The target is an ATP-binding protein from Synechococcus.
Target sequence: MENPSTHKKIINRIVSVPSMDSWDELINFISTETDQYISDKKKSYGLKLAAEEIISNIVRISEDKEGVIIKIKSQKVTSAKGKLAFELVIADNGVYFNPEFDSLENPSPKIKISERKEGGLGLFLAKVSCDSVKYIYKDFFNIYTLSINMEEIHDKLG
Starting binder: MKIKKGEIILVASPREKSRFAPKGYVDFVILTKVGDSWTYEIIFVPKSKAKEAQEALDKLAEELQ

Backbone model:
């Protein structure tokens, strides 16, 4: 069924627990889906880093919490104007956490690499490396949408 | 890699949990602000040279500030 302004086609999904026990499973899902559908290697890698950061935050926030699940789906989205995008949608029913992508502060250049915490730039990197990042909270889920614009199918010769 | 003098340069540390770098390597992400825009580059460095690379990138970033 076509939405009047947007069409979404779910490709794959995974439901798991946001823990270090499931880390490899979640990361392999991200890697497999991204590598298959994004031909630009830099954009593919950037999306994987962004997704990894989001998942890492969910795992960290959900430490010692019971009943938290994480859902990840991959999908193709066609806008009303016919533009294609690949999206990773990451959702968890854990503690409310809005990354506030629109108001992230620019990182300080005065802090050396050796002094930065691992993941200290993660949300900012997600914002820079994806064509779009969005957050909503709905039905007790934090929902993160990471989008990369797709070129038309490469079997089309120019 | 193009890093121009006077640009703001930020480098992210390797991630312990990242599984996307080639085996035996770590990644560094270099963020550059040009005007009002941000760009990024990813470099891969053998794990045995990660500390040396980190120090070199810190020195370069300092010199360009």
């Amino acid at each position: 069924m076509e939405n009047p302004s947007t069409h979404k086609k779910i490709i794959n999904r995974i439901v798991s627990v946001p823990s270090m026990d499931s880390w490899d499973e979640l990361i392999n899902f991200i890697s497999t889906e991204t590598d298959q559908y994004i031909s630009d290697k830099k954009k593919s890698y950037g999306l994987k880093l962004a997704a990894e950061e989001i998942i890492s935050n969910i795992v960290r926030i959900s430490e010692d919490k019971e009943g938290v699940i994480i859902k990840i789906k991959s999908q193709k989205v066609t806008s009303a104007k016919g533009k294609l995008a690949f999206e990773l949608v990451i959702a968890d029913n854990g503690v409310y956490f809005n990354p506030e992508f629109d108001s992230l502060e620019n990182p300080s250049p005065k802090i050396k690499i050796s002094e930065r915490k691992e993941g200290g730039l993660g949300l900012f990197l997600a914002k820079v490396s994806c064509d779009s990042v969005k957050y909503i909270y709905k039905d007790f889920f934090n929902i993160y949408t990471l989008s990369i614009n797709m070129e038309e199918i490469h079997d089309k010769l120019g | 890699m193009k890093i121009k003098k006077g640009e703001i340069i930020l480098v992210a540390s390797p991630r312990e949990k990242s599984r996307f770098a080639p085996k035996g390597y770590v990644d560094f992400v270099i963020l550059t602000k040009v005007g009002d825009s941000w760009t990024y580059e990813i470099i891969f460095v053998p794990k045995s040279k990660a500390k040396e690379a980190q120090e070199a990138l810190d020195k370069l970033a300092e010199e360009l500030q």
Everything that follows, structures and outcomes alike, is a prediction model's view of the interface, not a lab result.

For the binder carrying Lys17Gly/Phe20Glu/Glu41Phe, association with the target is predicted to be disfavored relative to the template. In the template, loop residue Phe20 lies against the target's Ile27, Ser31, Tyr45, Lys48, Leu49 and Glu52. Glu20 keeps only Tyr45 and Lys48, adding a salt bridge to Lys48 but sitting near the target's Asp35. Gly17 loses a contact with target Met20, and Phe41, on a strand, loses a salt bridge to target Lys42. Perhaps the acid is a poor trade for the ring's broad packing. The template stays.

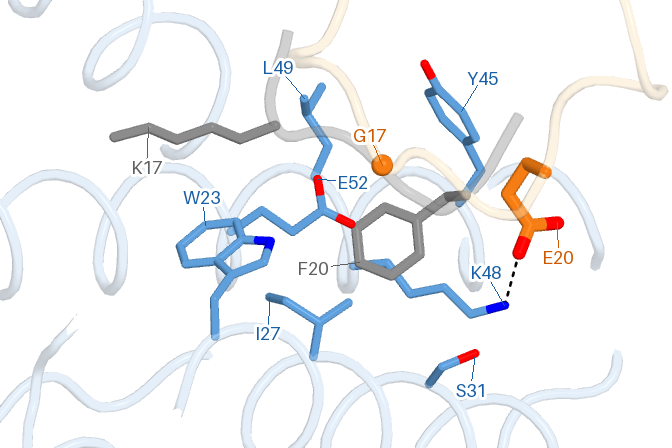
The Phe20Glu and Lys17Gly edits, with the old side chains in gray, the new ones in orange and target residues including Tyr45, Lys48 and Glu52 in blue. Here and below, any dashes link polar atoms that lie close in one sampled model; some don't hold up in repeat predictions, and the text doesn't count them.

When Glu16Ser/Lys17Asn/Gln54Ala is introduced into the template, binding to the target is predicted to hold steady. In the loop, Ser16 keeps the backbone hydrogen bond to target Glu118 and adds one from its side chain. Asn17 gives up target Met20 for light touches on Glu52 and Glu118. On the helix, Ala54 still meets target Ile113 and now Ser114 too. The gains and losses look small, which may be why they cancel. The template is unchanged.

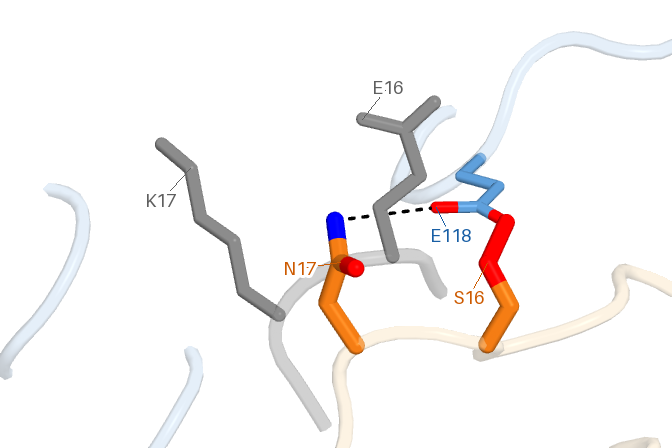
The Lys17Asn and Glu16Ser edits near target Glu118, with the old binder laid onto the new pose.

Under the Phe20Ile variant, interaction with the target is predicted to be favoured. This is a single edit, so the effect belongs to position 20. Ile20 lets go of the target's Ile27 and Ser31 but holds Tyr45, Lys48, Leu49 and Glu52. Next door, Ser18 and the backbone of Arg19 each gain a hydrogen bond to target Glu52. A plausible reading is that the smaller side chain lets this loop settle better. Phe20Ile goes into the template.

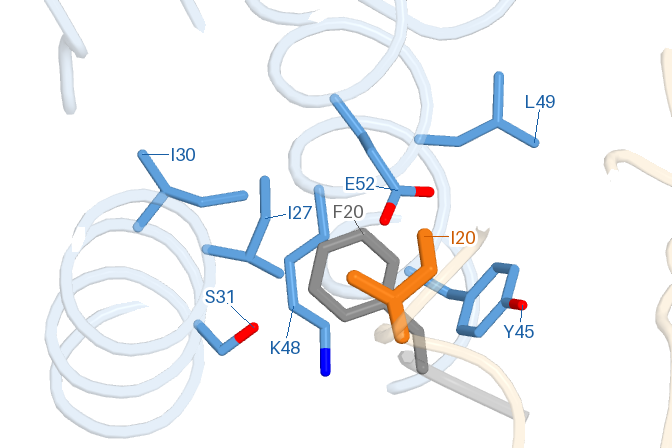
The Phe20Ile edit, with target residues including Tyr45, Lys48, Leu49 and Glu52.

If Arg15Lys/Ala21Tyr/Tyr40Ile/Glu62Tyr is applied to the binder, binding is predicted to go down, and by a lot. In the template, Arg15 pairs with the target's Glu52 and Glu53, and Tyr40, on a strand, packs against Lys42, Gly46, Val128 and Ser129 while its side chain hydrogen-bonds to the backbone of Lys42. Ala21 hardly meets the target, and Glu62 has no lasting contact. The model finds no trustworthy placement for the mutant, so there are no new contacts to read. Isoleucine's side chain cannot hydrogen-bond, which may contribute. The template stays.

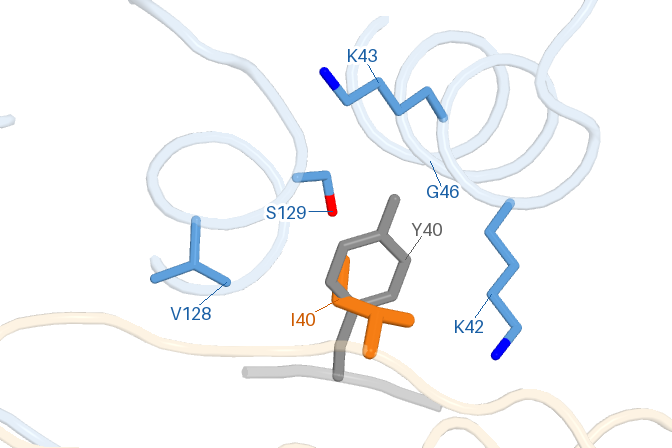
The Tyr40Ile edit, with target residues including Lys42, Gly46, Val128 and Ser129.

It is Lys4Glu/Arg19Pro/Thr32Phe that is being evaluated, and the resulting binder is predicted to be a far looser binder of the target than the template. Positions 4 and 32 have no steady target contact beforehand. Loop residue Arg19 does: it packs on the target's Trp23 and Ile27, forms a salt bridge with Asp24, and its backbone hydrogen-bonds to Glu52. Proline has no charge to offer Asp24, a likely part of the problem. Again the mutant's placement is too uncertain to interpret, and the template stays.

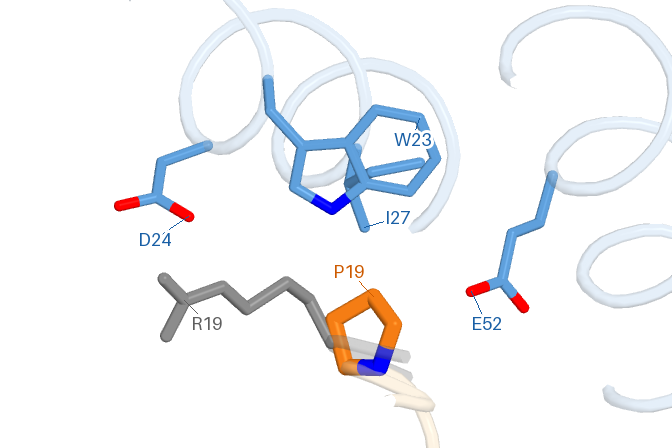
The Arg19Pro edit, with target residues Trp23, Asp24, Ile27 and Glu52.

For the binder carrying Ser13Asp/Ile20Met/Asp27Tyr/Trp38Val, association with the target is predicted to be strongly disfavored relative to the template. Trp38, on a strand, hydrogen-bonds to target Asn106 and packs on Pro107, Phe124 and Val128. Asp27 hydrogen-bonds to target Tyr45, Ile20 fills its usual spot, and Ser13 has no steady partner. Valine is much smaller than tryptophan and its side chain cannot hydrogen-bond, so position 38 may matter here, though four edits arrive together and the modelled pose is unreliable. Nothing is carried forward.

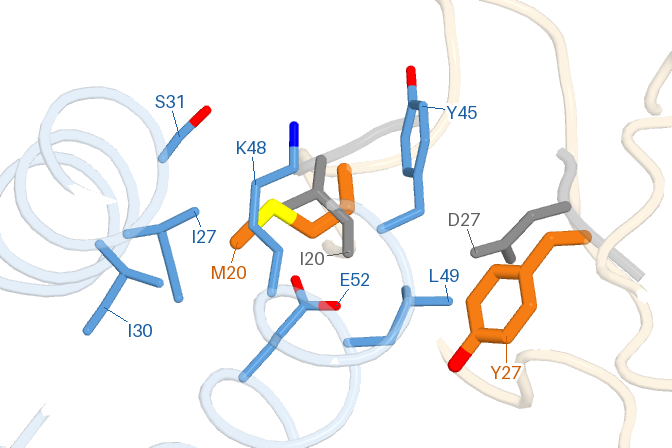
The Ile20Met and Asp27Tyr edits, with target residues including Tyr45, Lys48 and Leu49.

When Leu31Phe/Lys33Arg/Glu62Asn is introduced into the template, binding to the target is predicted to decline. Phe31, on a strand, meets the same target residues as Leu31 did: Phe124, Leu125 and Val128. Arg33 still only grazes target Asn106, and position 62 remains without a steady contact. Gln54 even regains target Ile113. The contacts don't explain this drop. The template stays.

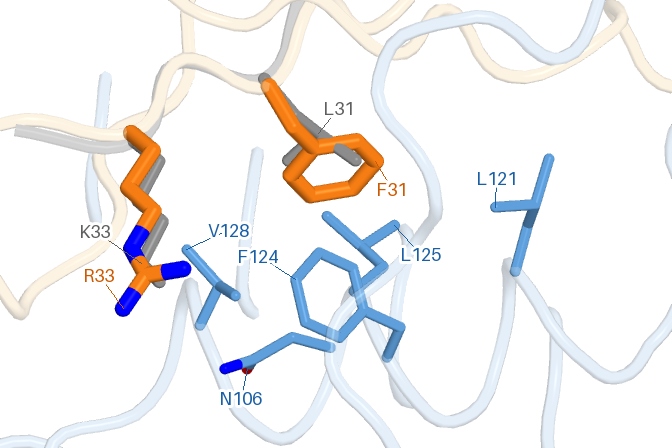
The Leu31Phe and Lys33Arg edits, with target residues including Asn106, Phe124, Leu125 and Val128.

Under the Lys17Trp/Ser18Asn/Arg19Tyr/Phe44Tyr variant, interaction with the target is predicted to be heavily disfavoured. Three of these edits sit in one loop, where the template has a backbone hydrogen bond from Lys17 to target Trp23, a side-chain hydrogen bond from Ser18 to target Glu52, and Arg19 paired with target Asp24. Phe44, on a strand, packs on target Tyr45. Tyrosine at 19 brings no positive charge for Asp24, which may hurt, but no dependable pose exists to check. The template stays.

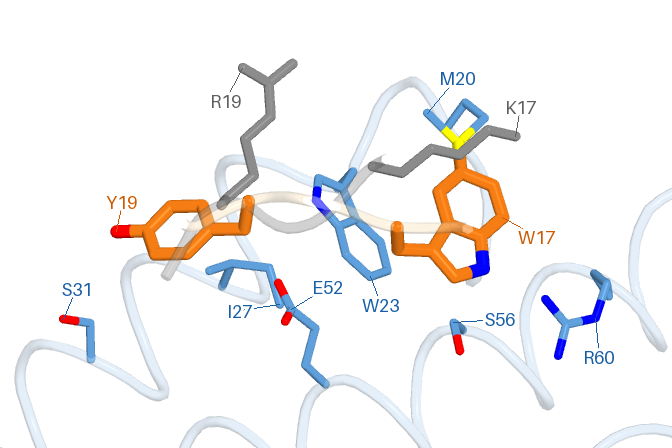
The Arg19Tyr and Lys17Trp edits, with target residues including Met20, Trp23, Ile27 and Glu52.

If Ile3Lys/Ile9Gln/Gln54Ala is applied to the binder, binding is predicted to go up. Lys3 has no steady target contact, as before, and Gln9 just grazes target Pro109. Ala54 now packs on the target's Ile113 and Ser114, where Gln54 had no lasting contact. Val11 picks up target Pro107 and Pro109, while Ile8 and Leu10 lose some contacts along the same stretch. The small alanine may suit a close approach to Ile113, but the three edits cannot be separated. All three enter the template.

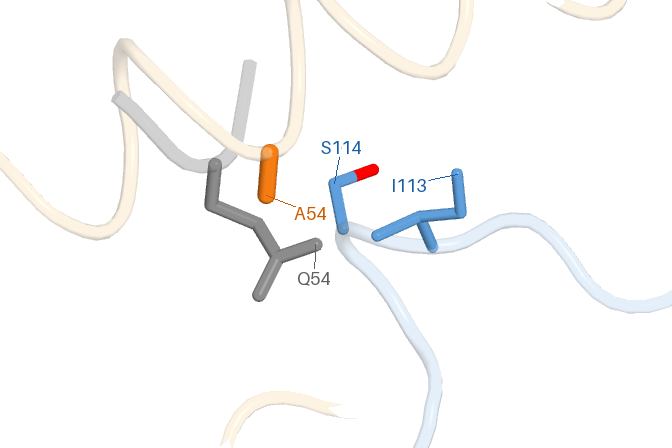
The Gln54Ala edit, with target residues Ile113 and Ser114.

It is Arg19Lys/Val29Ala/Tyr40Arg/Phe44Tyr that is being evaluated, and the resulting binder is predicted to be a far looser binder of the target than the template. Lys19 keeps the positive charge, so lost charge at 19 cannot be the explanation. Val29 had packed on target Leu125, and Phe44 on target Tyr45. At 40, arginine replaces a tyrosine that lies against target Lys42, and two positive charges there may repel. The mutant has no reliable pose, and the template stays.

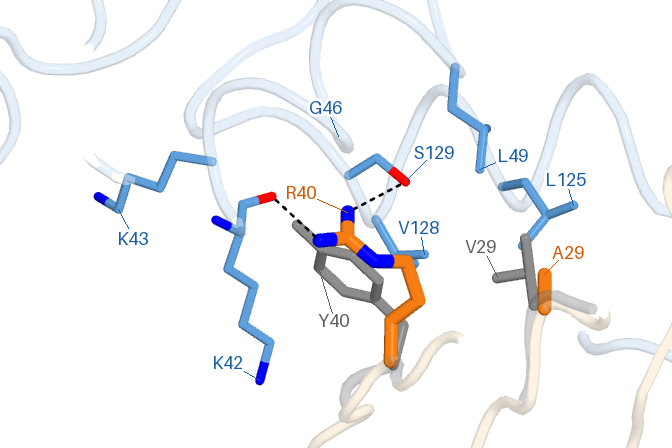
The Tyr40Arg and Val29Ala edits, with target residues including Lys42, Gly46, Leu125 and Val128.

For the binder carrying Lys17Glu/Arg19Leu/Tyr40Lys/Ile42Met, association with the target is predicted to be strongly disfavored relative to the template. Lys17 had packed on target Glu118, Arg19 had paired with target Asp24, Tyr40 had held target Lys42, and Ile42 had packed on target Tyr45. Putting Glu17 near Glu118 brings like charges together, one possible cost among several. The model offers no firm new arrangement. The template stays.

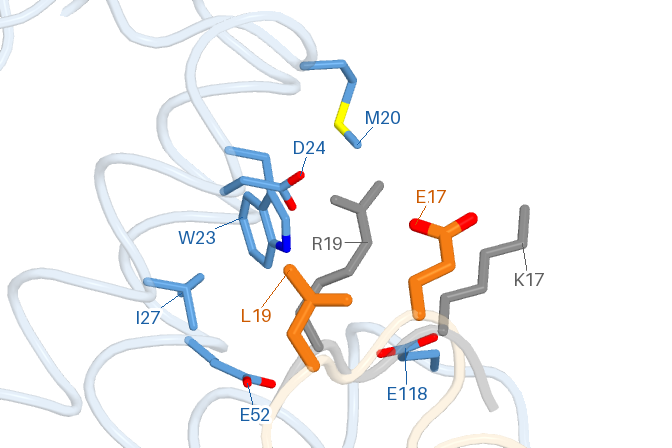
The Arg19Leu and Lys17Glu edits, with target residues including Trp23, Asp24, Glu52 and Glu118.

When Arg19Gln/Glu41Ala/Leu57Asn is introduced into the template, binding to the target is predicted to decline sharply. Before the edits, Arg19 pairs with target Asp24 and Glu41 with target Lys42, while Leu57, on the helix, lightly touches target Ile113. Neither glutamine nor alanine can form a salt bridge, so losing both charge pairs may weigh on the result. With no confident geometry, that stays an inference. The template is kept.

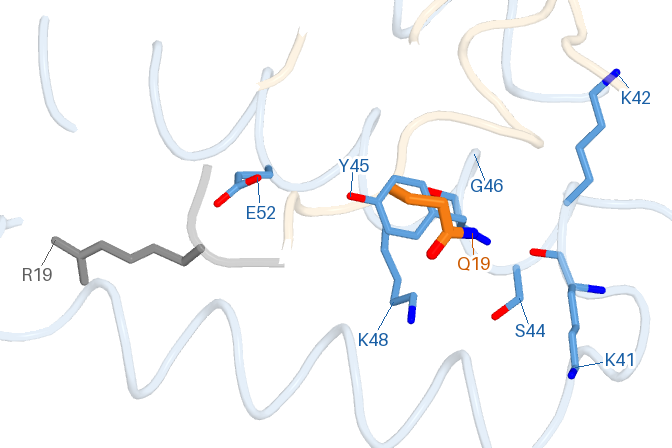
The Arg19Gln edit, with the variant laid onto the earlier design's pose and target residues including Lys42, Tyr45, Lys48 and Glu52.

Under the Arg15Leu/Ile20Asn/Val29Trp/Asp58Ile variant, interaction with the target is predicted to be heavily disfavoured. Arg15 had paired with target Glu52 and Glu53, Ile20 had packed on target Leu49 and its neighbors, and Val29 had met target Leu125. Asp58, on the helix, had hydrogen-bonded through its side chain to the backbones of target Ile113 and Ser114 and to Ser114's side chain. Isoleucine cannot replace those bonds, a possible contributor. The new pose is not dependable. The template stays.

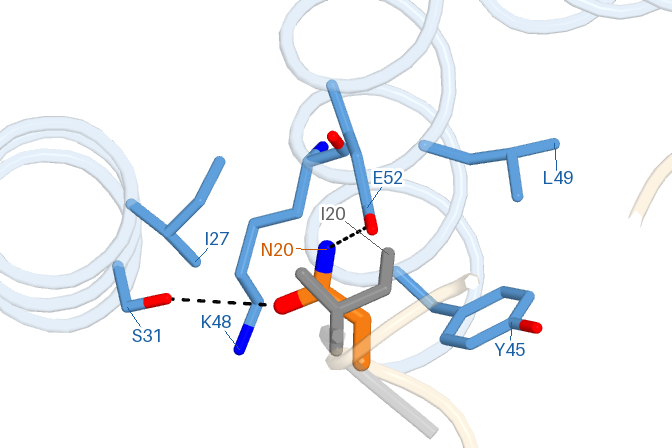
The Ile20Asn edit, with target residues including Tyr45, Lys48, Leu49 and Glu52.

If Ile20Phe is applied to the binder, binding is predicted to go down, and by a lot. This lone edit undoes the earlier change at 20. Phe20 regains the target's Ile27 and Ser31 and keeps Tyr45, Lys48 and Glu52, but loses Leu49. Elsewhere, Arg15 drops its salt bridge to target Glu53 and Leu31 leaves target Leu125. The larger ring may disturb its surroundings, since more neighbors at 20 do not help here. The template keeps Ile20.

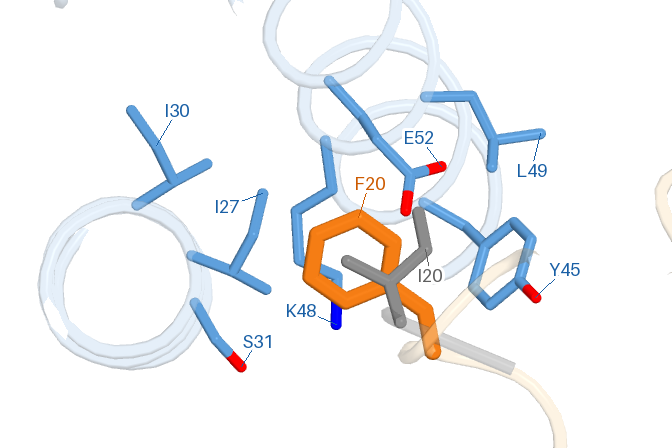
The Ile20Phe edit, with target residues including Ile27, Ser31, Lys48 and Leu49.

It is Arg15Pro/Tyr40Pro/Phe44Pro that is being evaluated, and the resulting binder is predicted to be a far looser binder of the target than the template. The whole pose shifts. Pro15 only brushes the target's Glu52, Glu53 and Ser56, with no salt bridge. Pro40 keeps Val128 alone, without the hydrogen bonds to Lys42, while Pro44 still packs on Tyr45. Proline's side chain cannot replace tyrosine's hydrogen bond, which may be part of the loss. The template stays.

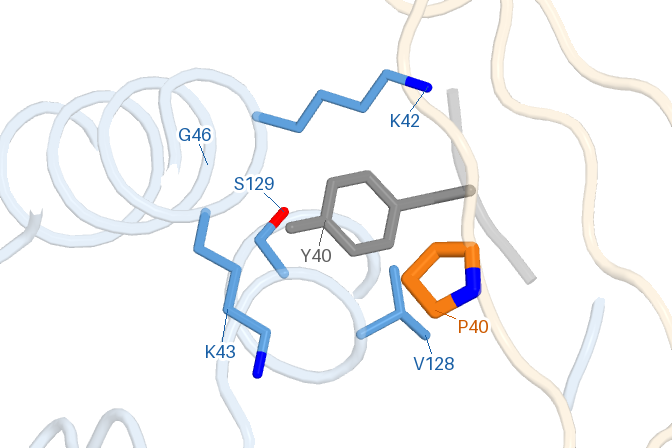
The Tyr40Pro edit, with target residues including Lys42, Gly46, Val128 and Ser129.

For the binder carrying Glu16Tyr/Ile20Phe/Asp27Pro/Ala54Gln, association with the target is predicted to be on par with the template. Tyr16 has no steady partner. Pro27 loses both the hydrogen bond and the packing to target Tyr45, and Gln54 keeps target Ile113 but not Ser114. This time Phe20 holds target Leu49 along with Ile27, Ile30, Ser31, Lys48 and Glu52, and that nonpolar packing may offset the losses. So the cost of Phe20 seems to depend on its company. The template stays.

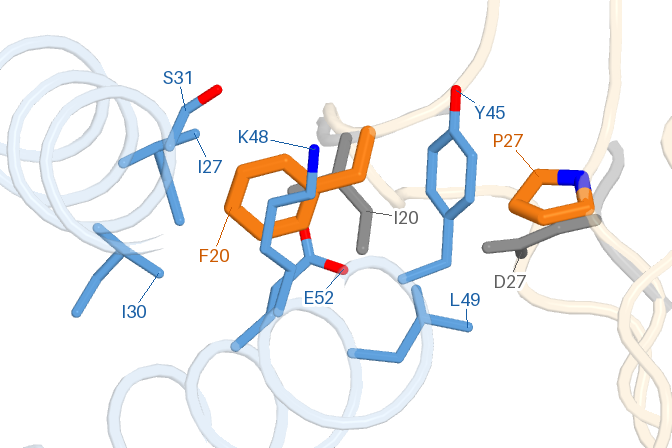
The Ile20Phe and Asp27Pro edits, with target residues including Ile27, Ile30, Tyr45 and Leu49.

When Ala12Pro/Asp27Ile/Glu41Asp/Gln65Met is introduced into the template, binding to the target is predicted to improve. Pro12 keeps target Ile113 but loses a backbone hydrogen bond to Arg116. Ile27 trades its hydrogen bond with target Tyr45 for packing on Tyr45 and Leu49. Asp41 preserves the salt bridge to target Lys42, and Met65, near the chain's end, packs on target Pro109 and Lys110. Added nonpolar contact at 27 and 65 may help, though no edit is isolated. All four join the template.

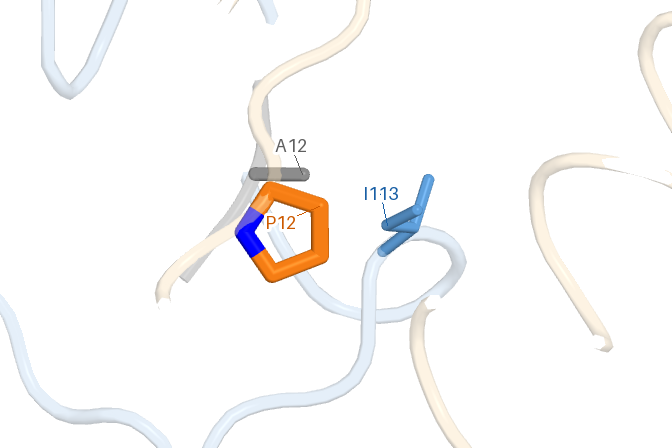
The Ala12Pro edit, with target residue Ile113.

Under the Pro14Leu/Arg15Asn/Lys17Gly/Phe44Glu variant, interaction with the target is predicted to be favoured. Leu14 stays on target Ile113. Asn15 gives up the salt bridge to target Glu53 and lightly touches Leu49 and Glu52, and Gly17 swaps target Glu118 for a faint contact with Glu52. Glu44 still packs on target Tyr45 and now hydrogen-bonds to it, something phenylalanine's side chain cannot do and a possible source of the gain. Asp41 loses its salt bridge, yet the set as a whole comes out ahead. All four edits are carried forward.

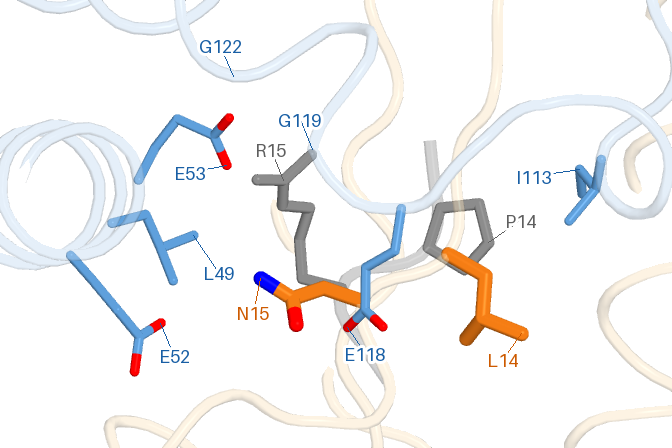
The Arg15Asn and Pro14Leu edits, with target residues including Leu49, Glu52, Glu53 and Ile113.

If Pro12Phe/Ser18Asp/Asp41Tyr/Glu44Asp is applied to the binder, binding is predicted to go down, and by a lot. Phe12 makes only light contact with the target's Ile113, Arg116, Glu118 and Gly119, and Val11 leaves the Pro107 to Pro109 stretch. Asp18 loses the hydrogen bond to target Glu52, Tyr41 has no steady partner, and Asp44 keeps both contacts with Tyr45. Asp18 and Glu52 are both negative, so repulsion may contribute. The template stands.

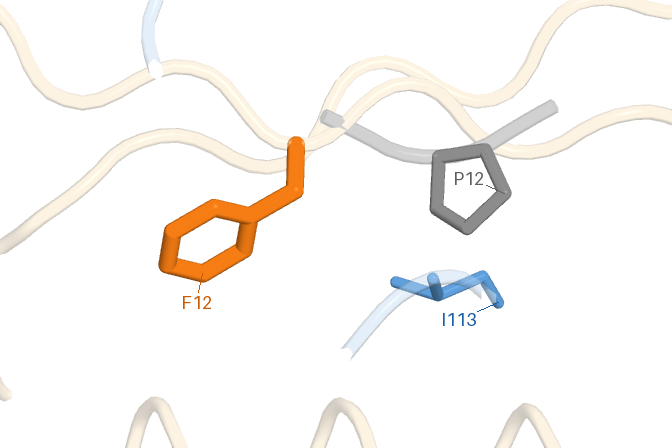
The Pro12Phe edit at target Ile113, with the old binder laid onto the new pose.

That leaves the Pro14Leu/Arg15Asn/Lys17Gly/Phe44Glu mutant, with everything it inherited, as the best design overall, predicted to bind far better than the starting one.
Final binder: MKKKKGEIQLVPSLNEGSRIAPKGYVIFVILTKVGDSWTYDIIEVPKSKAKEAAEALDKLAEELM

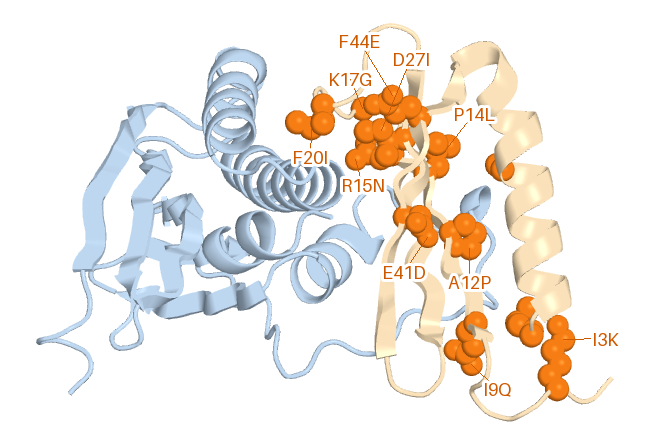
The whole final complex, target in pale blue and binder in pale orange, with side chains that differ from the start as orange spheres.

So what does this target seem to want? In the loop, the predictions favor a medium-sized nonpolar residue at 20, against Tyr45, Lys48 and Leu49 of the target. Isoleucine beats phenylalanine in both single-edit comparisons, although phenylalanine holds even in one combination. Keep Arg19 for target Trp23, Ile27 and Asp24: proline, tyrosine, lysine, leucine and glutamine all appear in much weaker predicted mutants, though never alone. Ser18, small and able to hydrogen-bond to target Glu52, also looks worth keeping.

On the strands, Tyr40 suits target Lys42 and Val128, and isoleucine, arginine, lysine and proline all turn up in sets that lose badly. Trp38 covers target Asn106, Pro107, Phe124 and Val128, and its one replacement, valine, falls in such a set too. Position 27 accepts isoleucine against target Tyr45 and Leu49, and 44 accepts glutamate beside Tyr45, each within a winning group. Nonpolar residues at 11, 12 and 14 cover the target's Pro107 to Pro109 and Ile113, but bulky phenylalanine at 12 accompanies a large predicted loss.

On the helix, small Ala54, Leu57 and Asp58 gather around target Ile113, with Asp58 also hydrogen-bonding to its backbone. Gln54 is tolerated in one mixed set. Positions 15 and 17 are harder to call: Asn15 and Gly17 sit in the final design, yet Gly17 also appears in a weaker mutant.

What the predictions advise against is removing Arg19 or Tyr40, placing acids beside target Glu52 or Glu118, and assuming that more contacts mean tighter binding. Most of these edits traveled in groups, so outside position 20 these are leads to test one at a time.